User: What chemical problem does this site on the monooxygenase pose for a nanobody?

Expert: It combines a helix bearing greasy and acidic side chains with strands offering backbone hydrogen bonds and an arginine. A binder must cover the nonpolar surface without stranding polar groups. All structures here are modelled, and binding effects are predictions from scoring those interfaces, not measurements.

User: The target sequence is MSSTEEQAFDYVGIALGRSVEGDALAEALAEGEGVELVPQASYWEVKARGRLRLDFEELSEATGLDVDSELIQVLMSTYYGRMVNTDEAILLFHDPLEAMEYM

The starting nanobody is QVQLVESGGGLAQAGGSLRLSCAASGRTFSIYIMAWFRQPPGKEREFVAAGSWNGDSTYYADSVKGRFTISRDNAKNTVYLQMNSLKPEDTAVYYCAAVDDSDGYSSELTPYWGQGTQVTVSS

In silico complex, binder last:
Amino acid sequence: MSSTEEQAFDYVGIALGRSVEGDALAEALAEGEGVELVPQASYWEVKARGRLRLDFEELSEATGLDVDSELIQVLMSTYYGRMVNTDEAILLFHDPLEAMEYM
Amino acid sequence: QVQLVESGGGLAQAGGSLRLSCAASGRTFSIYIMAWFRQPPGKEREFVAAGSWNGDSTYYADSVKGRFTISRDNAKNTVYLQMNSLKPEDTAVYYCAAVDDSDGYSSELTPYWGQGTQVTVSS
Repeated sequence: MSSTEEQAFDYVGIALGRSVEGDALAEALAEGEGVELVPQASYWEVKARGRLRLDFEELSEATGLDVDSELIQVLMSTYYGRMVNTDEAILLFHDPLEAMEYM
Repeated sequence: QVQLVESGGGLAQAGGSLRLSCAASGRTFSIYIMAWFRQPPGKEREFVAAGSWNGDSTYYADSVKGRFTISRDNAKNTVYLQMNSLKPEDTAVYYCAAVDDSDGYSSELTPYWGQGTQVTVSS
């Protein structure tokens, strides 16, 4: 069942392909407060209400990988929400005005 | 796609007021989220205020709430920042920004920037 209808409310999220790296990222993100991990047939759906932060340093520490924007974007097949790329993190926002704060 | 030119900066006294304008040229001004940022001397650029495409929703940095007001006039392709109760800490180069959020579901937000206008507040 797609989460598209849930996405019409206040959720944001990403789809991470099943792989050694994708599984590790999904598991690390799921430890975050308010982060929900939903297993799907061929990917992990990682979602949160309002906003989701993919912090490069925190994820690198948790996974043992060298996590940066490129690695995440290679592993991420899609996302929903307004994405802002920064030097430290990928951020997703439901409210685009809140996203402006991080530009 | 869109060009932004700020004006209205200058020298003000603490407690005074200034009104910044940002004129947009190009098409489809009414689709943009408009925002103001500032860069104080020796510091990184920081968010000040943002307004939705129709002006009905606004968002402010805590440091300016109650003192600054963002507004827009889509007929004039212009966004404004009314700055009241100015403080020396408001001294900065002020930048206008425009962001296309027309997808609304899944998008990477990337702003178009103006060139900036200097605001100096003396005590």

How do they meet?

Expert: Numbering each chain sequentially, the binder's CDR1, CDR2 and framework cover the target helix from P96 to E101. CDR3 runs along the target's Y79 to N85 and reaches its M103. This is our initial working design, the best so far, against which mutations are compared.

User: What happens with binder mutations I to H at position 33, V to R at 99 and P to V at 111?

Expert: Predicted binding is weaker. The new residues keep their contacts, but H33 and R99 put polar groups against target M100, a plausible cost. CDR3 also loses a hydrogen bond to target Y79.

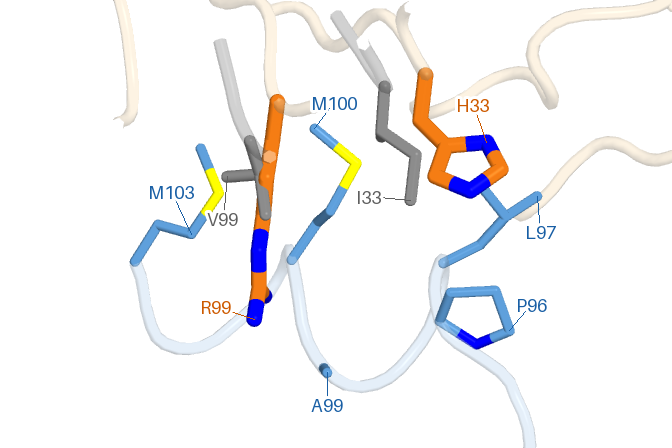
I to H at 33 and V to R at 99 near target M100, with old side chains gray, new ones orange and target residues blue. Only one of the repeated predictions is pictured each time, with dashes for its possible hydrogen bonds; the discussion ignores those that don't recur across predictions.

User: What about V to A at position 99, Y to H at 105 and S to T at 106?

Expert: The design scores level with the working design, which stays. A99 no longer reaches target M103, and T106 trades a hydrogen bond for packing against target Y79. H105 leaves target Y80 but keeps the backbone bond to G81.

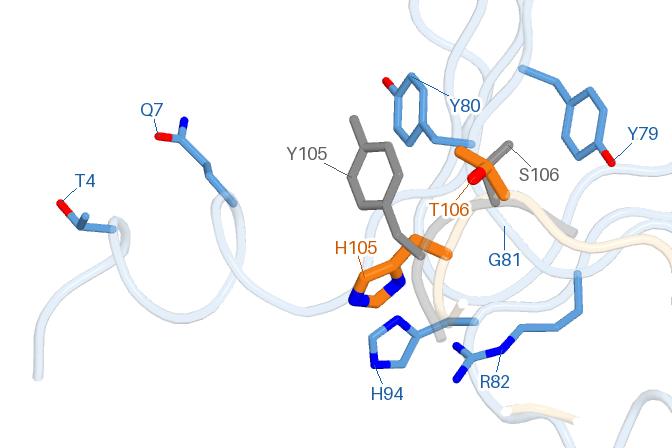
Y to H at 105 and S to T at 106 near target Y79 and Y80.

User: And I to V at position 33, Y to V at 105 and E to P at 108?

Expert: Predicted binding is essentially unchanged, so nothing carries forward. V33 still covers target P96, L97 and M100. P108 gives up hydrogen bonds to target Y79 and N85, suggesting these are dispensable.

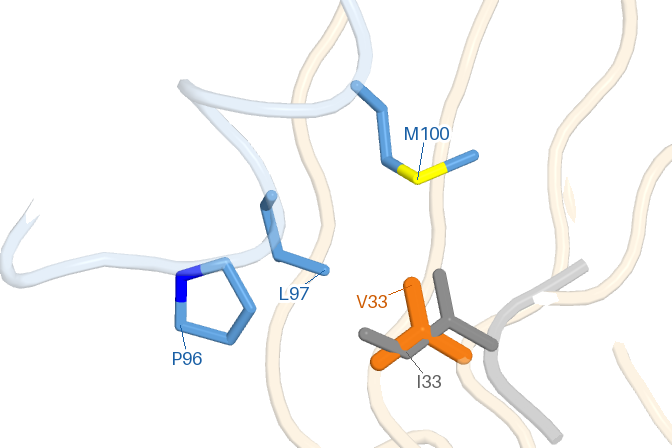
I to V at 33 beside target P96, L97 and M100.

User: S to G at position 57, with Y to K at 105?

Expert: This is computed to be neutral and is not kept. Position 57 only grazes target L97 either way. K105 loses contact with target Y80 but retains the backbone bond to G81, so the aromatic ring seems optional.

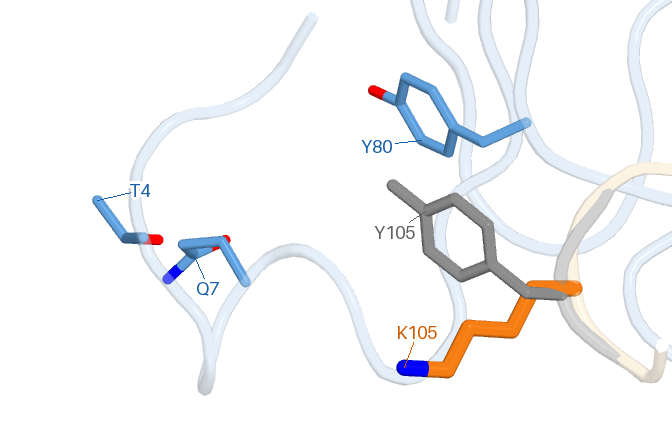
Y to K at 105 near target Y80.

User: How about D to Y at position 101 and S to N at 107?

Expert: The pair is predicted to weaken binding. Tyrosine touches target R82 but cannot replace the aspartate's salt bridge. N107 loses the backbone pairing with target G81 and M83, bonding to Y79 instead. Either loss could matter.

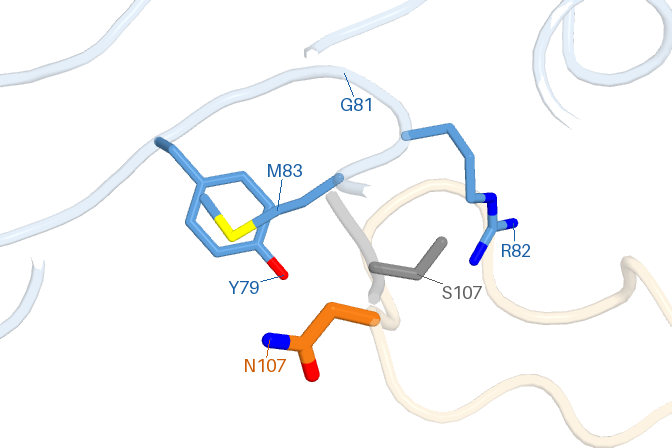
S to N at 107 beside target G81 and M83.

User: Suppose D goes to W at position 101, G to I at 104 and S to D at 106.

Expert: That is computed to be unfavorable. Both the salt bridge and G104's backbone bond to target R82 disappear, and D106 makes no lasting contact. Neighboring CDR3 residues also let go of target G81.

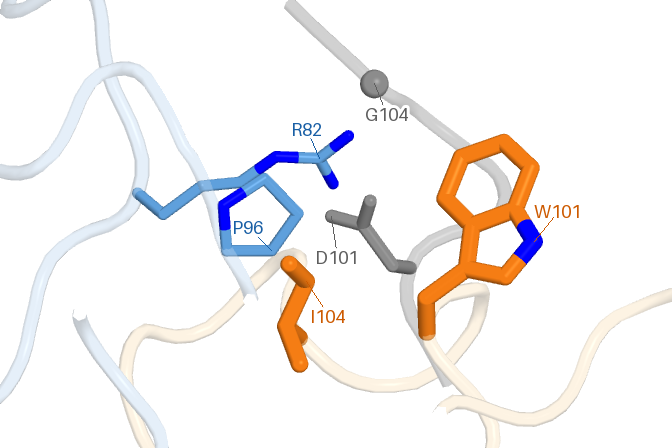
D to W at 101 and G to I at 104 near target R82.

User: What of S to T at position 52, S to D at 106 and S to L at 107?

Expert: It scores below the working design. T52 gains contact with target L97, and the backbone bond to target G81 passes from binder 107 to 106. Binder L109 leaves target P96, so leucine at 107 may be distorting the loop.

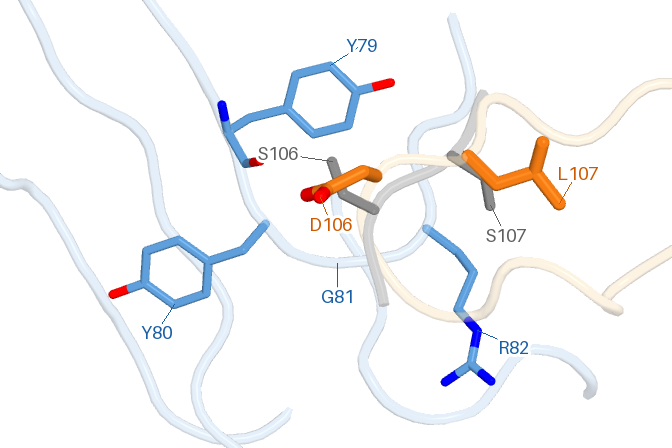
S to L at 107 and S to D at 106 along target Y79 to R82.

User: I to R at position 33 and T to I at 58?

Expert: Predicted binding is much weaker. Position 58 remains peripheral, while R33 brings charge onto the greasy helix patch, close to the target's own positive R82. Repulsion is a likely cost, and binder F47 and A50 lose contact with target M100.

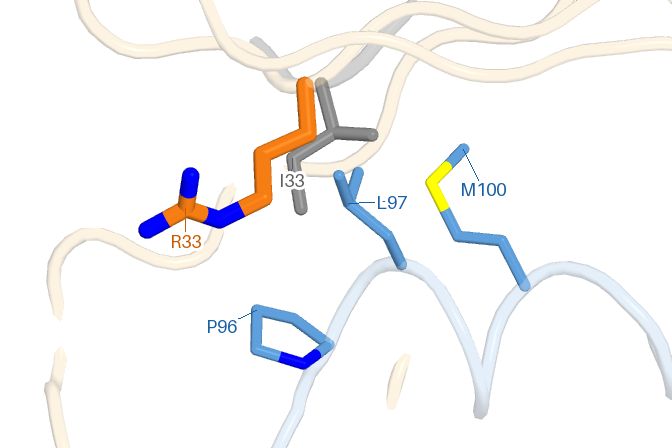
I to R at 33 beside target P96, L97 and M100.

User: What if I becomes F at position 33, with S to V at 57?

Expert: These mutations are predicted to weaken binding. F33 touches the same helix residues as isoleucine, and V57 adds contact with target L97. The contacts do not explain the decline, though the ring may be too bulky.

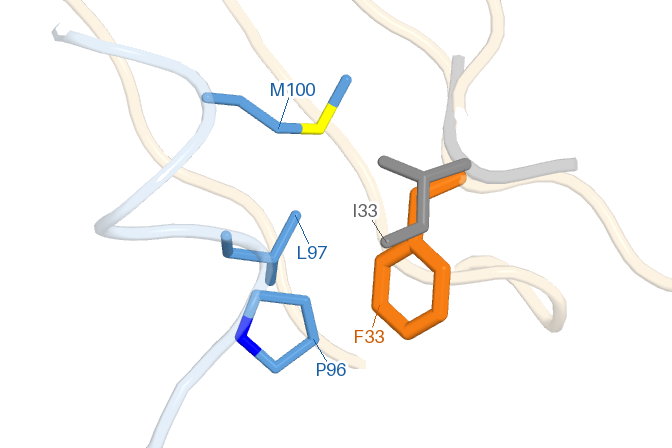
I to F at 33 against target P96, L97 and M100.

User: Consider T to L at position 58, G to W at 104 and E to Y at 108.

Expert: The design scores below the working design. L58 stays marginal, and W104 keeps the backbone bond to target R82. Y108 lies against target M83 and N85 without glutamate's hydrogen bonds. Proline also lacked those at no net cost, so bulk or lost glycine flexibility is more suspect.

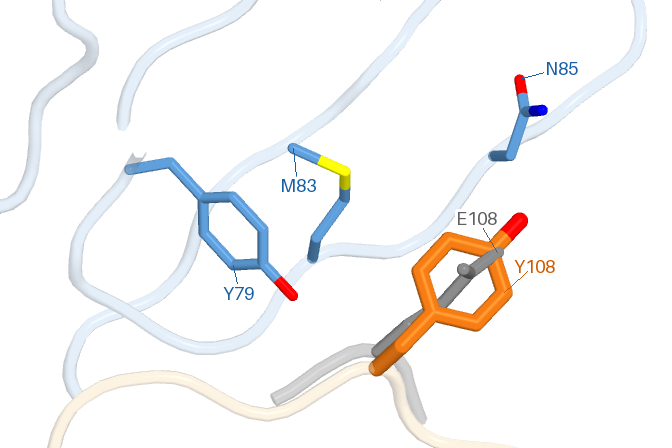
E to Y at 108 near target Y79, M83 and N85.

User: Y to K at position 59 and S to T at 107?

Expert: Predicted binding is stronger, and this becomes the working design. K59 loses tyrosine's hydrogen bond to target E101 but still lies along L97, E98 and E101, where positive charge should suit the acids. T107 preserves the backbone pairing, and binder L109 gains contact with target V84. Neither mutation can be credited alone.

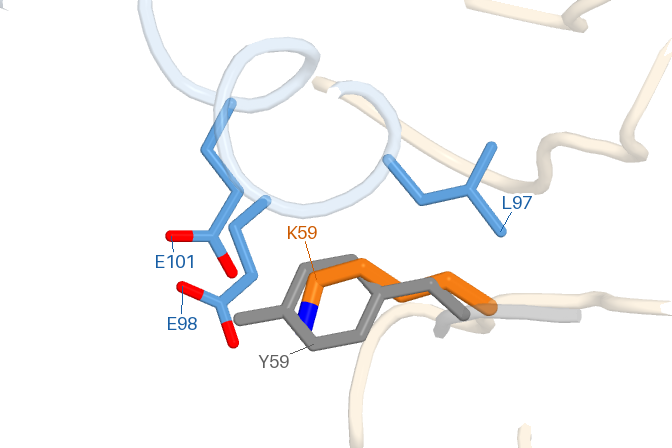
Y to K at 59 beside target L97, E98 and E101.

User: From there, S to W at position 106 and T to L at 107?

Expert: This is computed to be strongly unfavorable. W106 bonds to the backbone of target Y79, but L107 loses the pairing with target G81 and M83, and binder L109 leaves target V84 and P96. The large side chains probably disturb the loop's fit.

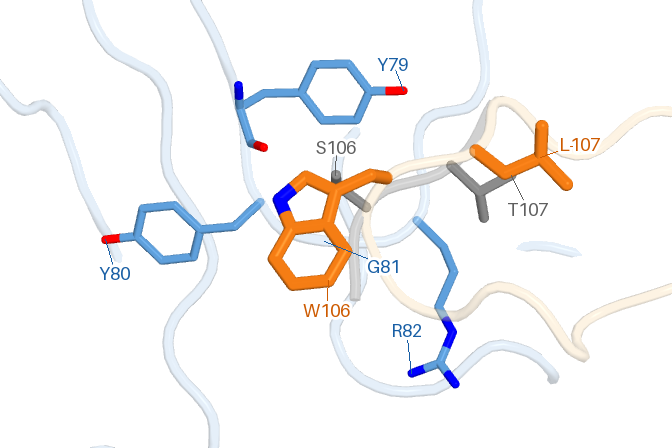
T to L at 107 and S to W at 106 along target Y79 to R82.

User: D to N at position 101 and P to D at 111?

Expert: Predicted binding is far weaker. Neutral N101 loses the salt bridge to target R82. D111 forms one instead, giving up proline's contact with target M103, and the binder shifts position. The charge pair's location apparently matters.

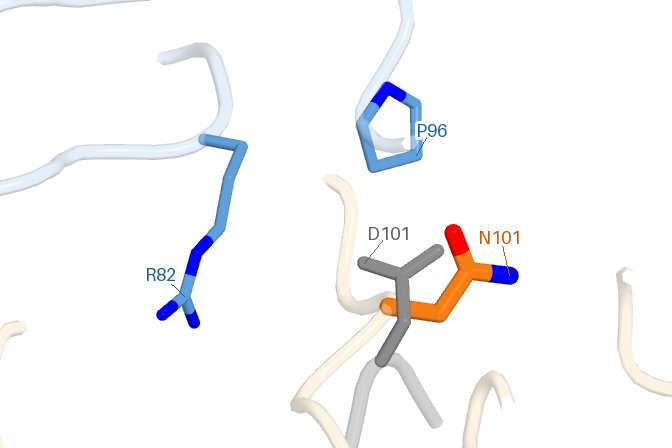
D to N at 101 near target R82 and P96.

User: What about D to K at position 103, Y to D at 105 and T to I at 110?

Expert: Together they are predicted to strengthen binding, and all carry forward. D105 hydrogen-bonds to the backbone of target G81, binder S106 now pairs with that backbone, and binder K59 forms a salt bridge with target E101. Positions 103 and 110 make no lasting contact before or after, so any contribution is probably indirect.

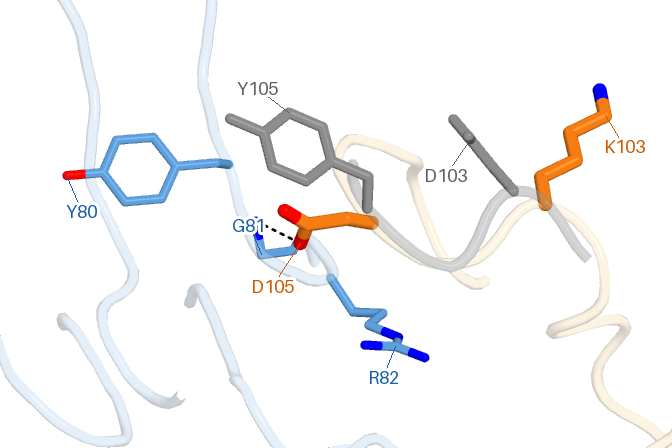
Y to D at 105 and D to K at 103 near target Y80, G81 and R82.

User: A to H at position 35 and S to R at 52?

Expert: The design scores far below the working design. H35 presses on target M100, which alanine only brushed, while binder V99 loses target M103. R52 finds little to touch. Crowding around the methionines is a plausible cause.

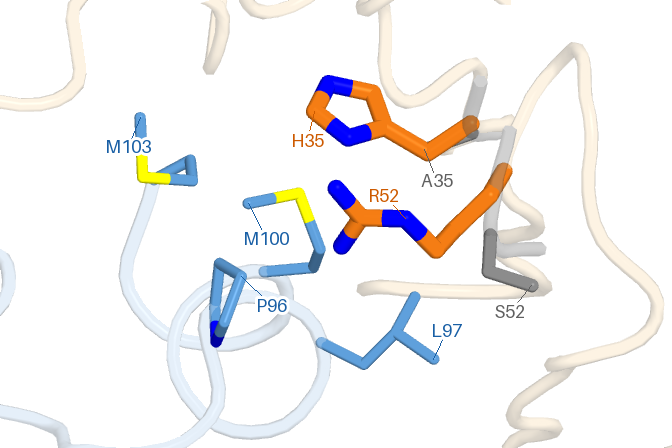
A to H at 35 and S to R at 52 near target L97 and M100.

User: T to G at position 58, D to P at 105 and E to F at 108?

Expert: They are predicted to weaken binding sharply. G58 drops a marginal contact, and F108 adds packing against target Q73 and N85. P105 takes over the backbone pairing with target G81 from binder S106 but lacks aspartate's hydrogen-bonding side chain. Its rigidity may also strain the loop.

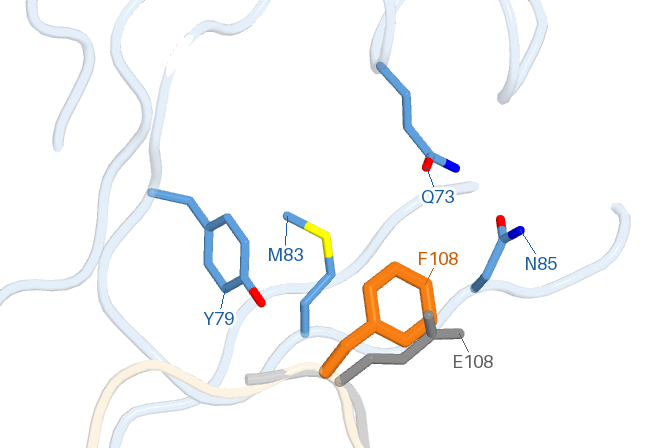
E to F at 108 near target Q73, M83 and N85.

User: D to Y at position 101 with G to E at 104?

Expert: Predicted binding is weaker. Y101 keeps contact with target P96 but loses the salt bridge to R82. E104 hardly reaches that arginine, so the relocated acid appears to be no substitute.

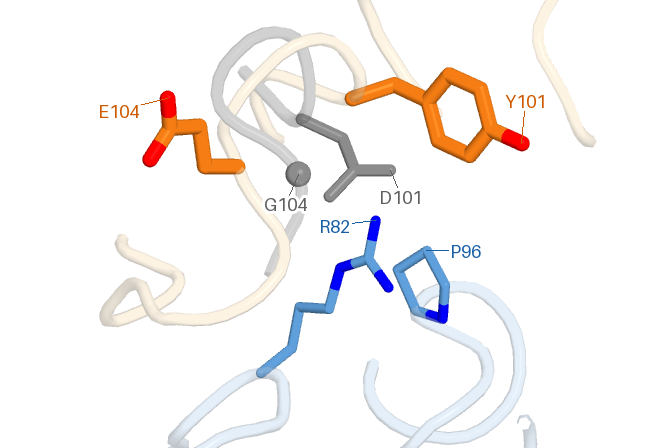
D to Y at 101 and G to E at 104 near target R82.

User: And I to V at position 33 with S to Q at 106?

Expert: This scores above the working design and replaces it. V33 maintains contact with target P96 and M100. Q106 keeps the backbone pairing with target G81 and hydrogen-bonds to T78 instead of Y79. Glutamine's reach may explain the gain, though neither mutation is isolated.

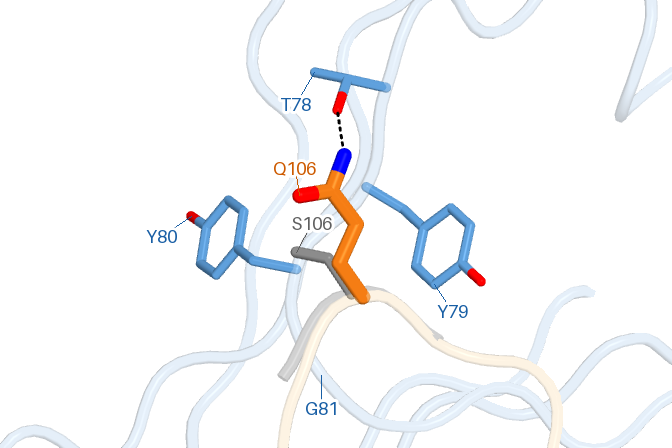
S to Q at 106 beside target T78 to G81.

User: Which design is best overall?

Expert: That one, with V33, K59, K103, D105, Q106, T107 and I110. Its predicted binding is much stronger than the start's, and its interface is modelled with confidence.

Its sequence is QVQLVESGGGLAQAGGSLRLSCAASGRTFSIYVMAWFRQPPGKEREFVAAGSWNGDSTKYADSVKGRFTISRDNAKNTVYLQMNSLKPEDTAVYYCAAVDDSKGDQTELIPYWGQGTQVTVSS

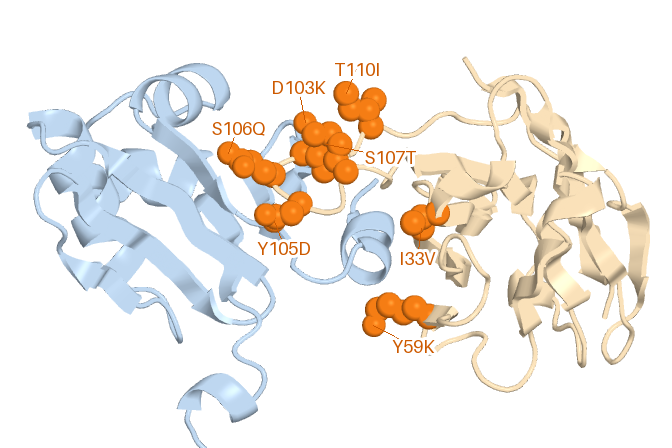
The final complex, with the target pale blue, the binder pale orange and side chains that differ from the start as orange spheres.

User: So what does this target want from a binder?

Expert: The predictions favor a snug nonpolar cover for target P96, M100 and M103: valine or isoleucine at binder position 33, small A35 and A50, and F37, F47, V99, L109 and P111 around them. They favor complementary charges, with binder D101 at target R82 and binder K59 near target E98 and E101.

Along the target strand, they favor CDR3 backbone pairing with G81 and M83, with glycine at binder 104, serine or threonine at 107, and hydrogen-bonding side chains such as D105 and Q106.

Because the mutations come in groups, individual effects remain inferences. Still, the predictions disfavor charge or bulk at binder 33 and 35, larger residues at 104 and 107, aromatics at 108, and any design that gives up the aspartate at 101.